# Antibody Fv variants against a Bacteroidota four-helix bundle protein

The target is a four-helix bundle protein from Bacteroidota.

Target sequence: MQDFRNIKVWNESHQFTLKVYEITSEFPKSEMFNLTSQLRRACVSIPNNIAEGCGRNSDKDFLRFLHIALGSTNETLYLLILSNDLKLITEETFKELEDKVEKIKAMLLAFIKTINNRLA

Starting Fv, numbered sequentially along each chain: VH: QVQLVQSGAEVKKPGASVKVSCKASGYTKNYYAMNWMRQAPGQGLEWMGYINLLLREITYADKFQGRVTFTLDTSISTAYMELSRLRSDDTAVYYCARMETTYRESVNKIIWGQGTLVTVSS VL: DVVMTQSPLSLPVTLGQPASISCRSSQSLLYKTGLNYLHWYLQKPGQSPQLLIYEASNRASGVPDRFSGSGSGTDFTLKISRVEAEDVGVYYCMQYYLKPYTFGQGTKLEIK

Predicted complex (target, then binder):
């Protein structure tokens, strides 16, 4: 099985997760158990599911975890939209983060396609 | 009151390096973007890049890639811009500017330093 | 790179008269959220630039209400309803939609 640390989208989503932890440290403490916790859980789930998929012994199982990671990528995007609408981040910060999330999404879709082709 | 105080004017020869400091005085938060701009004599403003502390990213404008380095010493609230292999057309006033990265930071969204004249002559 | 074009580059104005400065970008600065990624700065003689208008239309703190910004997408305008002596300087628009961030050439406002 492939070492997940050698997968580009794992590294990209891991680095993105570190950024989200830094950003949410400035959110109001009243959001600690709501928006902050939900956003952190969603972004962690992306690299976590990529890593778990790498530990599976079939491409079919791997694909299942990559789709969970893709779902978590969309959840992360929603929570960033909410953070922006609530004025917890600036519009410029949101634009930068949205660009990074869209990159992760595109990388996941490409990776999923590669794995699907192997199953054909 | 928050102010950005830059180091004094410098005269350099072509091929040398210069390091301009930008110190935040007063209260500062760790989550901002420190931008660097320059303005050649009688010319307009040019963005050189930034350190974004909120995103933990450094971006250099392509024109300066490979010659410029931004650093930050948070213990003394001081940002640095180093430009190497100086040419005569690098003669300019160099500015730091702090741009807020959250709406909650300040009523003043952008604060500029006073500028540092760097003269490159033989 | 996004090219920012200001007009006019030199603007002599009689005290008390209105002034208008145009800024045009080579591509839209309007993001899908409805925000225009454009700032206006004033650089008074011998000073560093100061923010006048942020996000195309919002006055910065302490900026008199005779200053207004308008426009969207590629075309933006800064207006001064009645020019005062302290308004002398060079006005710059700046886009921050794409890196590198870029400035207009500047418009020098002078009292004639």
């Amino acid at each position: 099985m492939q070492d997940f640390r050698n997968i580009k989208v794992w590294n990209e989503s891991h680095q993105f997760t570190l950024k989200v932890y830094e950003i949410t440290s400035e959110f109001p403490k009243s959001e600690m158990f709501n928006l902050t916790s939900q956003l952190r859980r969603a972004c962690v789930s992306i690299p976590n599911n990529i890593a778990e998929g790498c530990g599976r012994n079939s491409d079919k199982d791997f694909l299942r975890f990559l789709h969970i990671a893709l779902g978590s990528t969309n959840e992360t995007l929603y929570l960033l939209i909410l953070s922006n609408d609530l004025k917890l981040i600036t519009e410029e910060t949101f634009k930068e983060l949205e660009d990074k999330v869209e990159k992760i999404k595109a990388m996941l879709l490409a990776f999923i396609k590669t794995i699907n082709n192997r199953l054909a | 009151q928050v102010q950005l105080v830059q180091s004094g004017a410098e005269v350099k020869k072509p091929g040398a390096s210069v390091k301009v400091s930008c110190k935040a005085s007063g209260y500062t938060k760790n989550y901002y973007a420190m931008n660097w701009m320059r303005q050649a004599p009688g010319q307009g403003l040019e963005w050189m890049g930034y350190i974004n502390l909120l995103l933990r990213e450094i971006t250099y404008a392509d024109k300066f890639q490979g010659r410029v380095t931004f650093t930050l010493d948070t213990s003394i609230s001081t940002a640095y811009m180093e430009l190497s292999r100086l040419r005569s057309d690098d003669t300019a006033v160099y500015y730091c500017a702090r741009m807020e990265t959250t709406y909650r930071e300040s009523v003043n969204k952008i604060i500029w330093g006073q500028g540092t004249l760097v003269t490159v002559s033989s | 790179d996004v090219v920012m074009t200001q007009s006019p580059l030199s603007l002599p104005v009689t005290l008390g008269q209105p002034a208008s400065i145009s800024c045009r970008s080579s591509q839209s600065l309007l993001y899908k959220t409805g925000l225009n990624y454009l700032h206006w700065y004033l650089q008074k003689p011998g000073q560093s630039p100061q923010l006048l208008i942020y996000e195309a239309s919002n006055r910065a703190s302490g900026v008199p209400d005779r200053f207004s910004g308008s426009g969207s997408g590629t075309d933006f305008t800064l207006k001064i309803s009645r020019v005062e002596a302290e308004d002398v300087g060079v006005y710059y628009c700046m886009q921050y939609y794409l890196k590198p961030y870029t400035f207009g050439q500047g418009t020098k406002l002078e009292i004639k």

All structures and binding effects described here are computed predictions, not laboratory measurements.

## The CDR3 loops

Round 1. Relative to the starting design, the initial incumbent, light-chain Y96W is predicted to weaken association with the target. The mutation replaces a CDR-L3 phenol with a bulkier indole. Neither design is placed reliably on the target, so contacts cannot explain the loss.

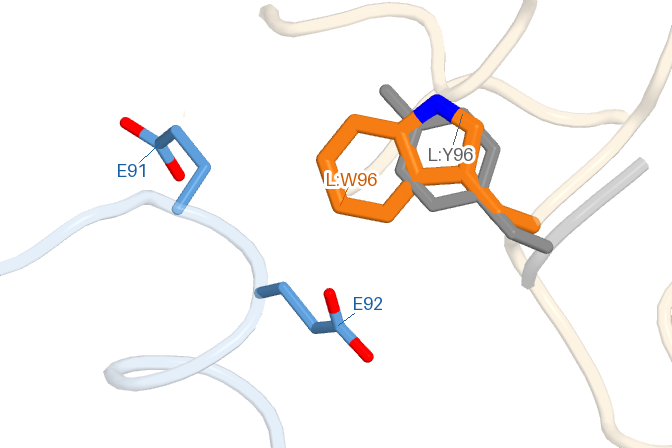
Light-chain Y96W beside target Glu91 and Glu92, with the old side chain gray, the new one orange and target residues blue. Here and below, any dashes link polar atoms that lie close in one sampled model; only those that persist from model to model count as bonds in the text.

Round 2. Once heavy-chain Y103L is introduced, the modelled Fv binds about as tightly as before. The CDR-H3 leucine rests against target Lys87, whereas the tyrosine's partners are uncertain. This contact brings no clear advantage, and the incumbent stays.

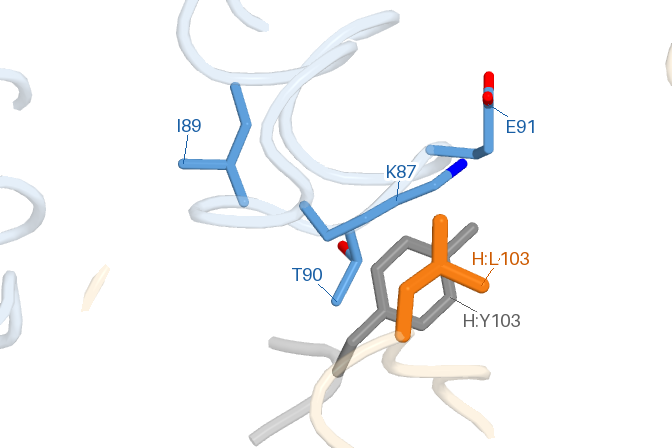
Heavy-chain Y103L with target Lys87, Ile89, Thr90 and Glu91.

Round 3. Where light-chain K99V is made, predicted affinity slips. CDR-L3 gives up a positive charge for a short hydrophobic branch, but without a dependable pose for either design the cause remains open. The lysine is kept.

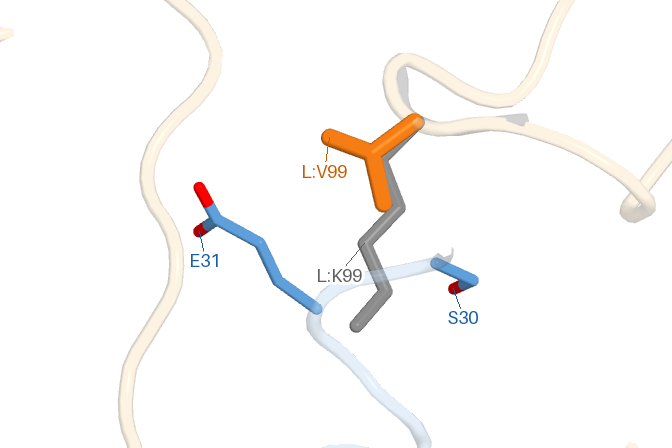
Light-chain K99V with target Ser30 and Glu31, the old binder overlaid on the new pose.

## CDR-H1, CDR-L1 and CDR-H2

Round 4. Heavy-chain Y31S + light-chain L35V is expected to strengthen the complex. The previously uncertain pose becomes defined, with CDR-H1 Ser31 against target Glu26 and CDR-L1 Val35 against target Glu91. Both side chains shrink, which may let the Fv settle more closely, although neither mutation can be credited alone. This variant becomes the incumbent.

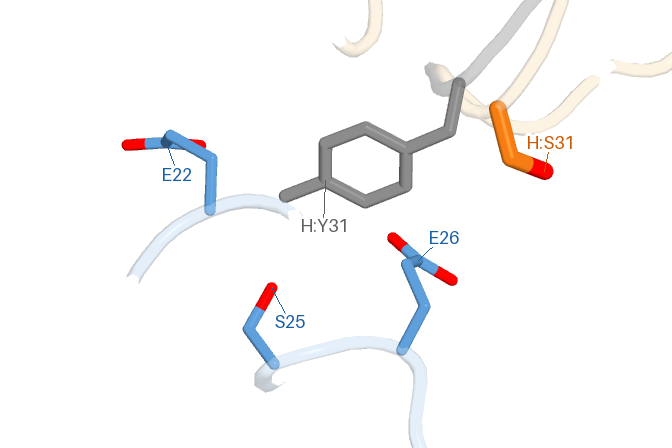
Heavy-chain Y31S with target Glu22, Ser25 and Glu26.

Round 5. Compared with the incumbent, heavy-chain E105Q + light-chain T33R greatly weakens the computed association and is dropped. Heavy-chain Glu105, in CDR-H3, has no persistent target partner, while CDR-L1 Thr33 hydrogen-bonds to target Glu91 and lies against it and Phe94. The variant has no reliable pose. Arginine may be too long for the threonine's site, but the two effects are not separated.

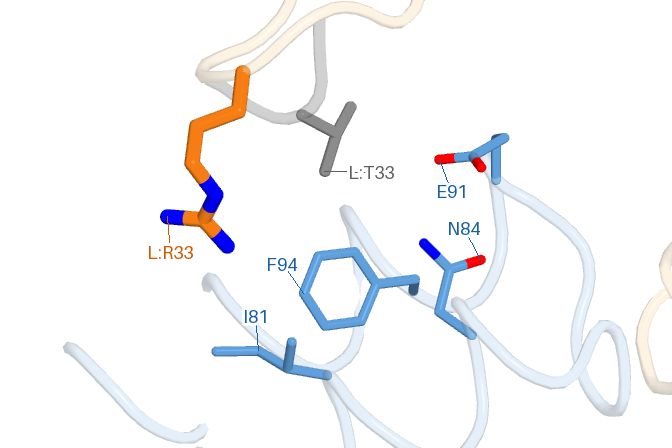
Light-chain T33R with target Ile81, Asn84, Glu91 and Phe94.

Round 6. With heavy-chain L54V + E57Q introduced, the Fv is predicted to become a much weaker binder. In the incumbent's CDR-H2, Leu54 touches target Ile23, and Glu57 forms salt bridges with target Lys19 and Lys100, despite lying near target Glu96. The variant's placement is uncertain. Losing the bridges plausibly outweighs any relief of repulsion, and valine's shorter reach may add to the cost. Neither mutation is kept.

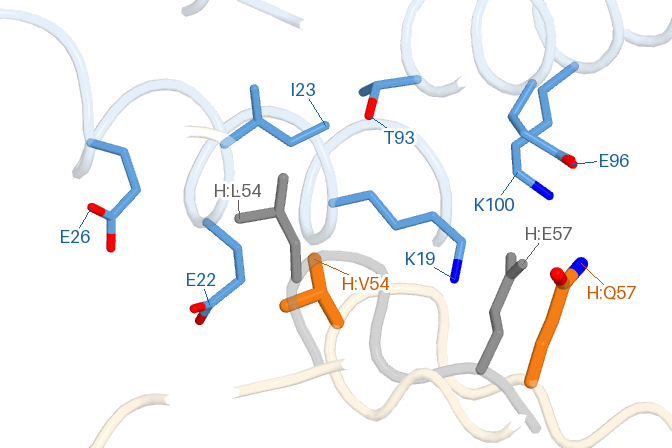
Heavy-chain L54V + E57Q overlaid on the earlier pose, with target residues including Lys19, Ile23, Glu96 and Lys100.

## CDR-H3 and the light-chain loops

Round 7. Where heavy-chain T102H + light-chain K99A is made, computed affinity falls sharply. In the incumbent, which stays, CDR-H3 Thr102 contacts target Glu26 and CDR-L3 Lys99 forms a salt bridge with target Glu96. The variant no longer docks convincingly. Alanine cannot supply that bridge, and histidine may fit poorly, so either mutation could be responsible.

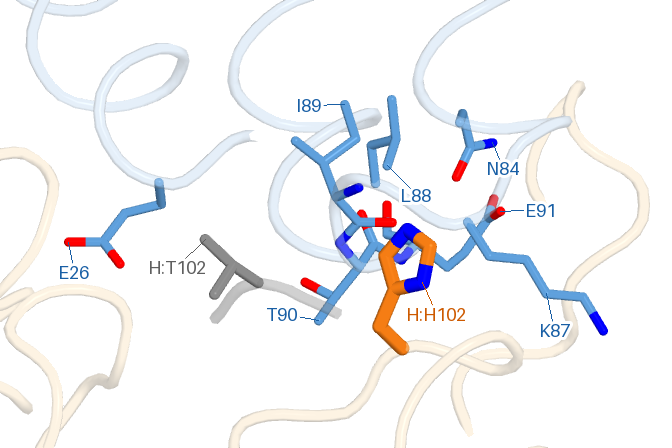
Heavy-chain T102H overlaid on the earlier pose, with target residues including Glu26, Leu88, Ile89 and Thr90.

Round 8. Heavy-chain T102I is expected to strengthen the complex and is carried forward. Both residues lie against target Glu26, so a change of partner does not explain the gain. Isoleucine keeps threonine's β-branching and adds nonpolar surface, which may pack better against the glutamate's aliphatic portion.

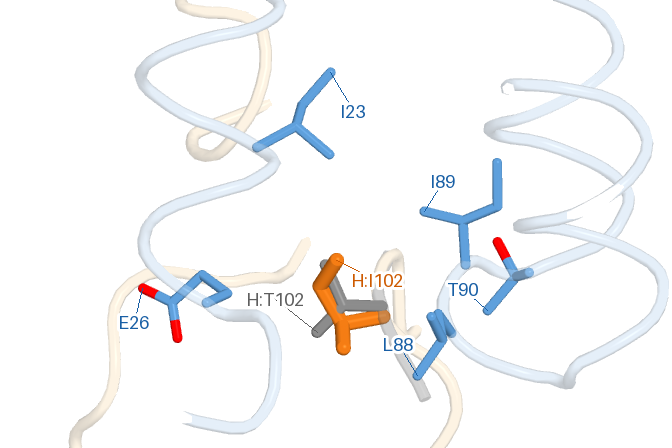
Heavy-chain T102I with target Ile23, Glu26, Leu88, Ile89 and Thr90.

Round 9. Relative to the new incumbent, light-chain T33N severely weakens the predicted association and is discarded. Threonine's hydrogen bond to target Glu91 and packing against Glu91 and Phe94 give way to an unresolved pose. Asparagine, like the earlier arginine, can donate hydrogen bonds, so the site seems to prefer threonine's compact pairing of hydroxyl and methyl groups.

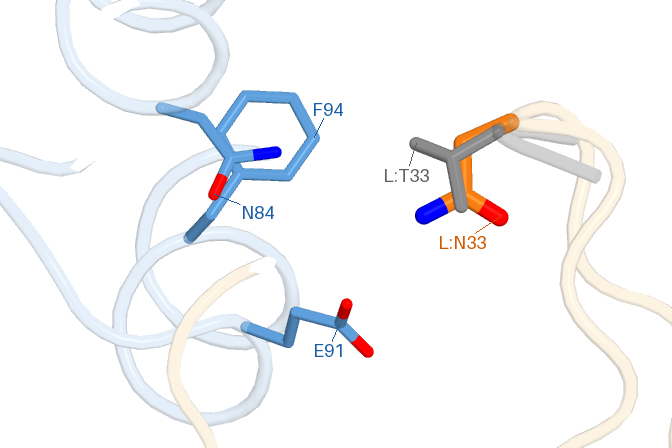
Light-chain T33N with target Asn84, Glu91 and Phe94.

Round 10. Once heavy-chain T101S is introduced, the modelled Fv becomes a weaker binder. CDR-H3 Thr101 hydrogen-bonds through its backbone to target Thr90 and Thr93, which serine only grazes. Heavy-chain Leu54 shifts from target Ile23 to Glu22, while heavy-chain Tyr103 gains packing and a hydrogen bond with target Ile23. Heavy-chain Leu55 loses contact with target Glu96, and heavy-chain Glu57 loses its bridge to target Lys100. Threonine, whose methyl group may steady the loop, is retained.

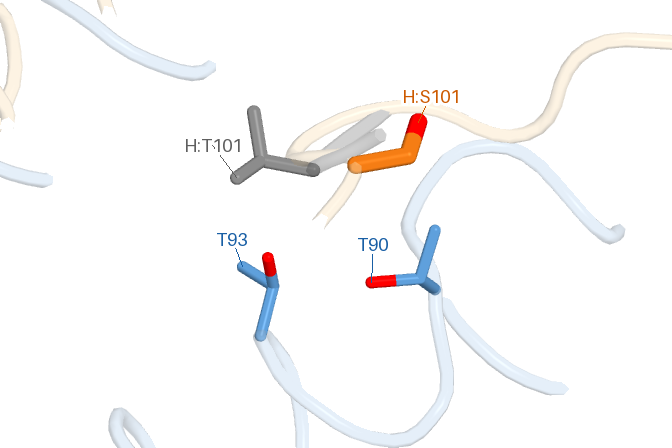
Heavy-chain T101S with target Thr90 and Thr93.

## CDR-L1 and CDR-H3

Round 11. Where light-chain Y31L is made, predicted affinity drops steeply. This CDR-L1 tyrosine lies against target Phe94 and Lys95 and hydrogen-bonds to target Glu98, whereas the leucine variant cannot be placed with confidence. Hydrophobicity alone apparently cannot replace the ring and hydroxyl, and the incumbent stands.

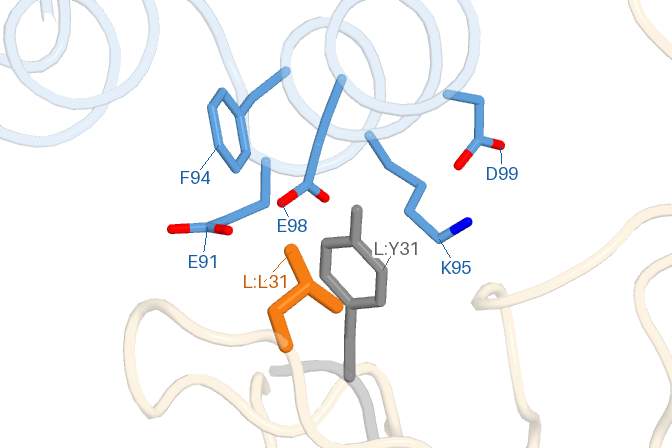
Light-chain Y31L with target Glu91, Phe94, Lys95, Glu98 and Asp99.

Round 12. Heavy-chain I102Y + light-chain V35Y is expected to weaken the complex greatly and is not adopted. Heavy-chain Tyr102 keeps the contact with target Glu26, adds Phe27 and hydrogen-bonds to the Ile23 backbone. Light-chain Tyr35 still touches target Glu91 and adds a hydrogen bond to Lys87. However, light-chain Tyr31 and Lys32 lose their packing against target Phe94 and Glu98, respectively. The larger rings may gain their contacts at the cost of displacing CDR-L1.

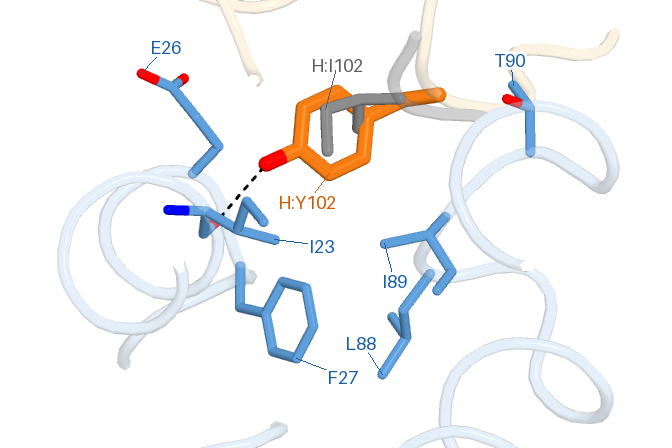
Heavy-chain I102Y with target residues including Ile23, Glu26 and Phe27.

Round 13. Against the incumbent, heavy-chain I102W + light-chain Y31W drastically weakens the computed association and is set aside. Isoleucine's contact with target Glu26 and tyrosine's contacts with target Phe94, Lys95 and Glu98 give way to an uncertain pose. The indoles may be too bulky, and the tyrosine hydroxyl is again lost, but the individual costs are unknown.

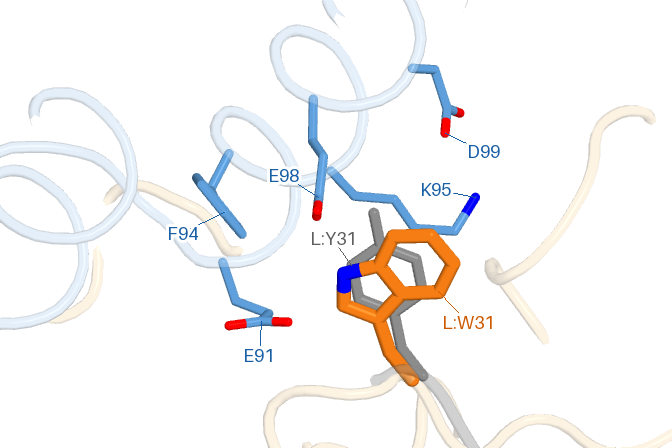
Light-chain Y31W overlaid on the earlier pose, with target residues including Phe94, Lys95 and Glu98.

Round 14. Once heavy-chain E100P is introduced, the Fv is predicted to become a much tighter binder, and it replaces the incumbent. Glutamate and proline both merely brush target Thr90, and the gains appear further along CDR-H3. Heavy-chain Ile102 now reaches target Phe27, while heavy-chain Tyr103 meets target Pro28 and forms a backbone-to-backbone hydrogen bond with target Leu88. Proline probably restricts the loop to a complementary shape, and removing a negative charge near an acidic surface may also help.

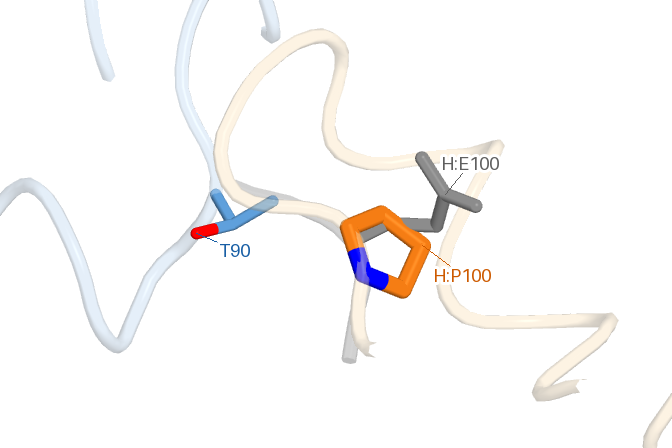
Heavy-chain E100P with target Thr90.

## The whole interface

The best design carries heavy-chain Y31S + E100P + T102I and light-chain L35V. It is predicted to bind far better than the starting Fv, with a confidently modelled interface.

Final sequence: VH: QVQLVQSGAEVKKPGASVKVSCKASGYTKNSYAMNWMRQAPGQGLEWMGYINLLLREITYADKFQGRVTFTLDTSISTAYMELSRLRSDDTAVYYCARMPTIYRESVNKIIWGQGTLVTVSS VL: DVVMTQSPLSLPVTLGQPASISCRSSQSLLYKTGVNYLHWYLQKPGQSPQLLIYEASNRASGVPDRFSGSGSGTDFTLKISRVEAEDVGVYYCMQYYLKPYTFGQGTKLEIK

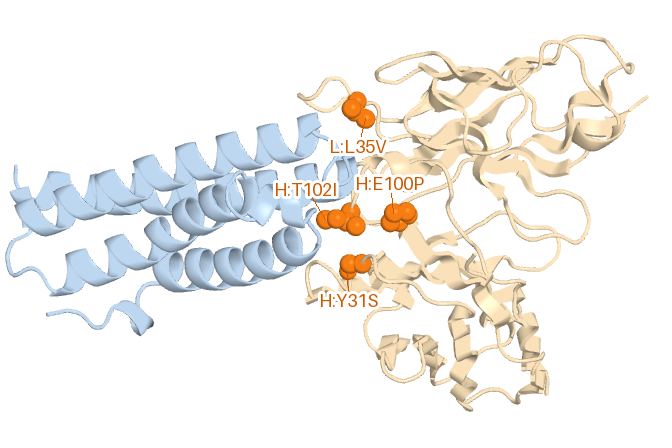
The final complex, with the target pale blue, the binder pale orange and side chains that differ from the start as orange spheres.

The predictions favor a CDR-H3 shaped to lay its backbone along target Lys87 to Thr93, with proline at heavy-chain position 100, threonine at 101 and a medium-sized, branched hydrophobe at 102. Heavy-chain Tyr103 and Arg104 then pair their backbones with target Leu88 and Lys87.

Along the target helix from Glu91 to Glu98, they favor side chains that both pack and hydrogen-bond, particularly light-chain Tyr31 and Thr33, beside a compact Val35. Light-chain Tyr37, Tyr96, Tyr97 and Tyr101 extend this surface over target Glu91, Glu92 and Lys95.

Complementary charges complete the modelled interface, although no round isolates a defined salt bridge. Heavy-chain Glu57 pairs with target Lys19 and Lys100, heavy-chain Arg56 with target Glu22, and light-chain Lys32 and Lys99 with target Glu98 and Glu96.

The predictions argue against neutralizing heavy-chain Glu57 or light-chain Lys99, trimming heavy-chain Thr101, or replacing light-chain Tyr31 or Thr33. Aromatic rings at heavy-chain 102 and light-chain 35, tested only in pairs of mutations, also appear unfavorable, even where they add contacts.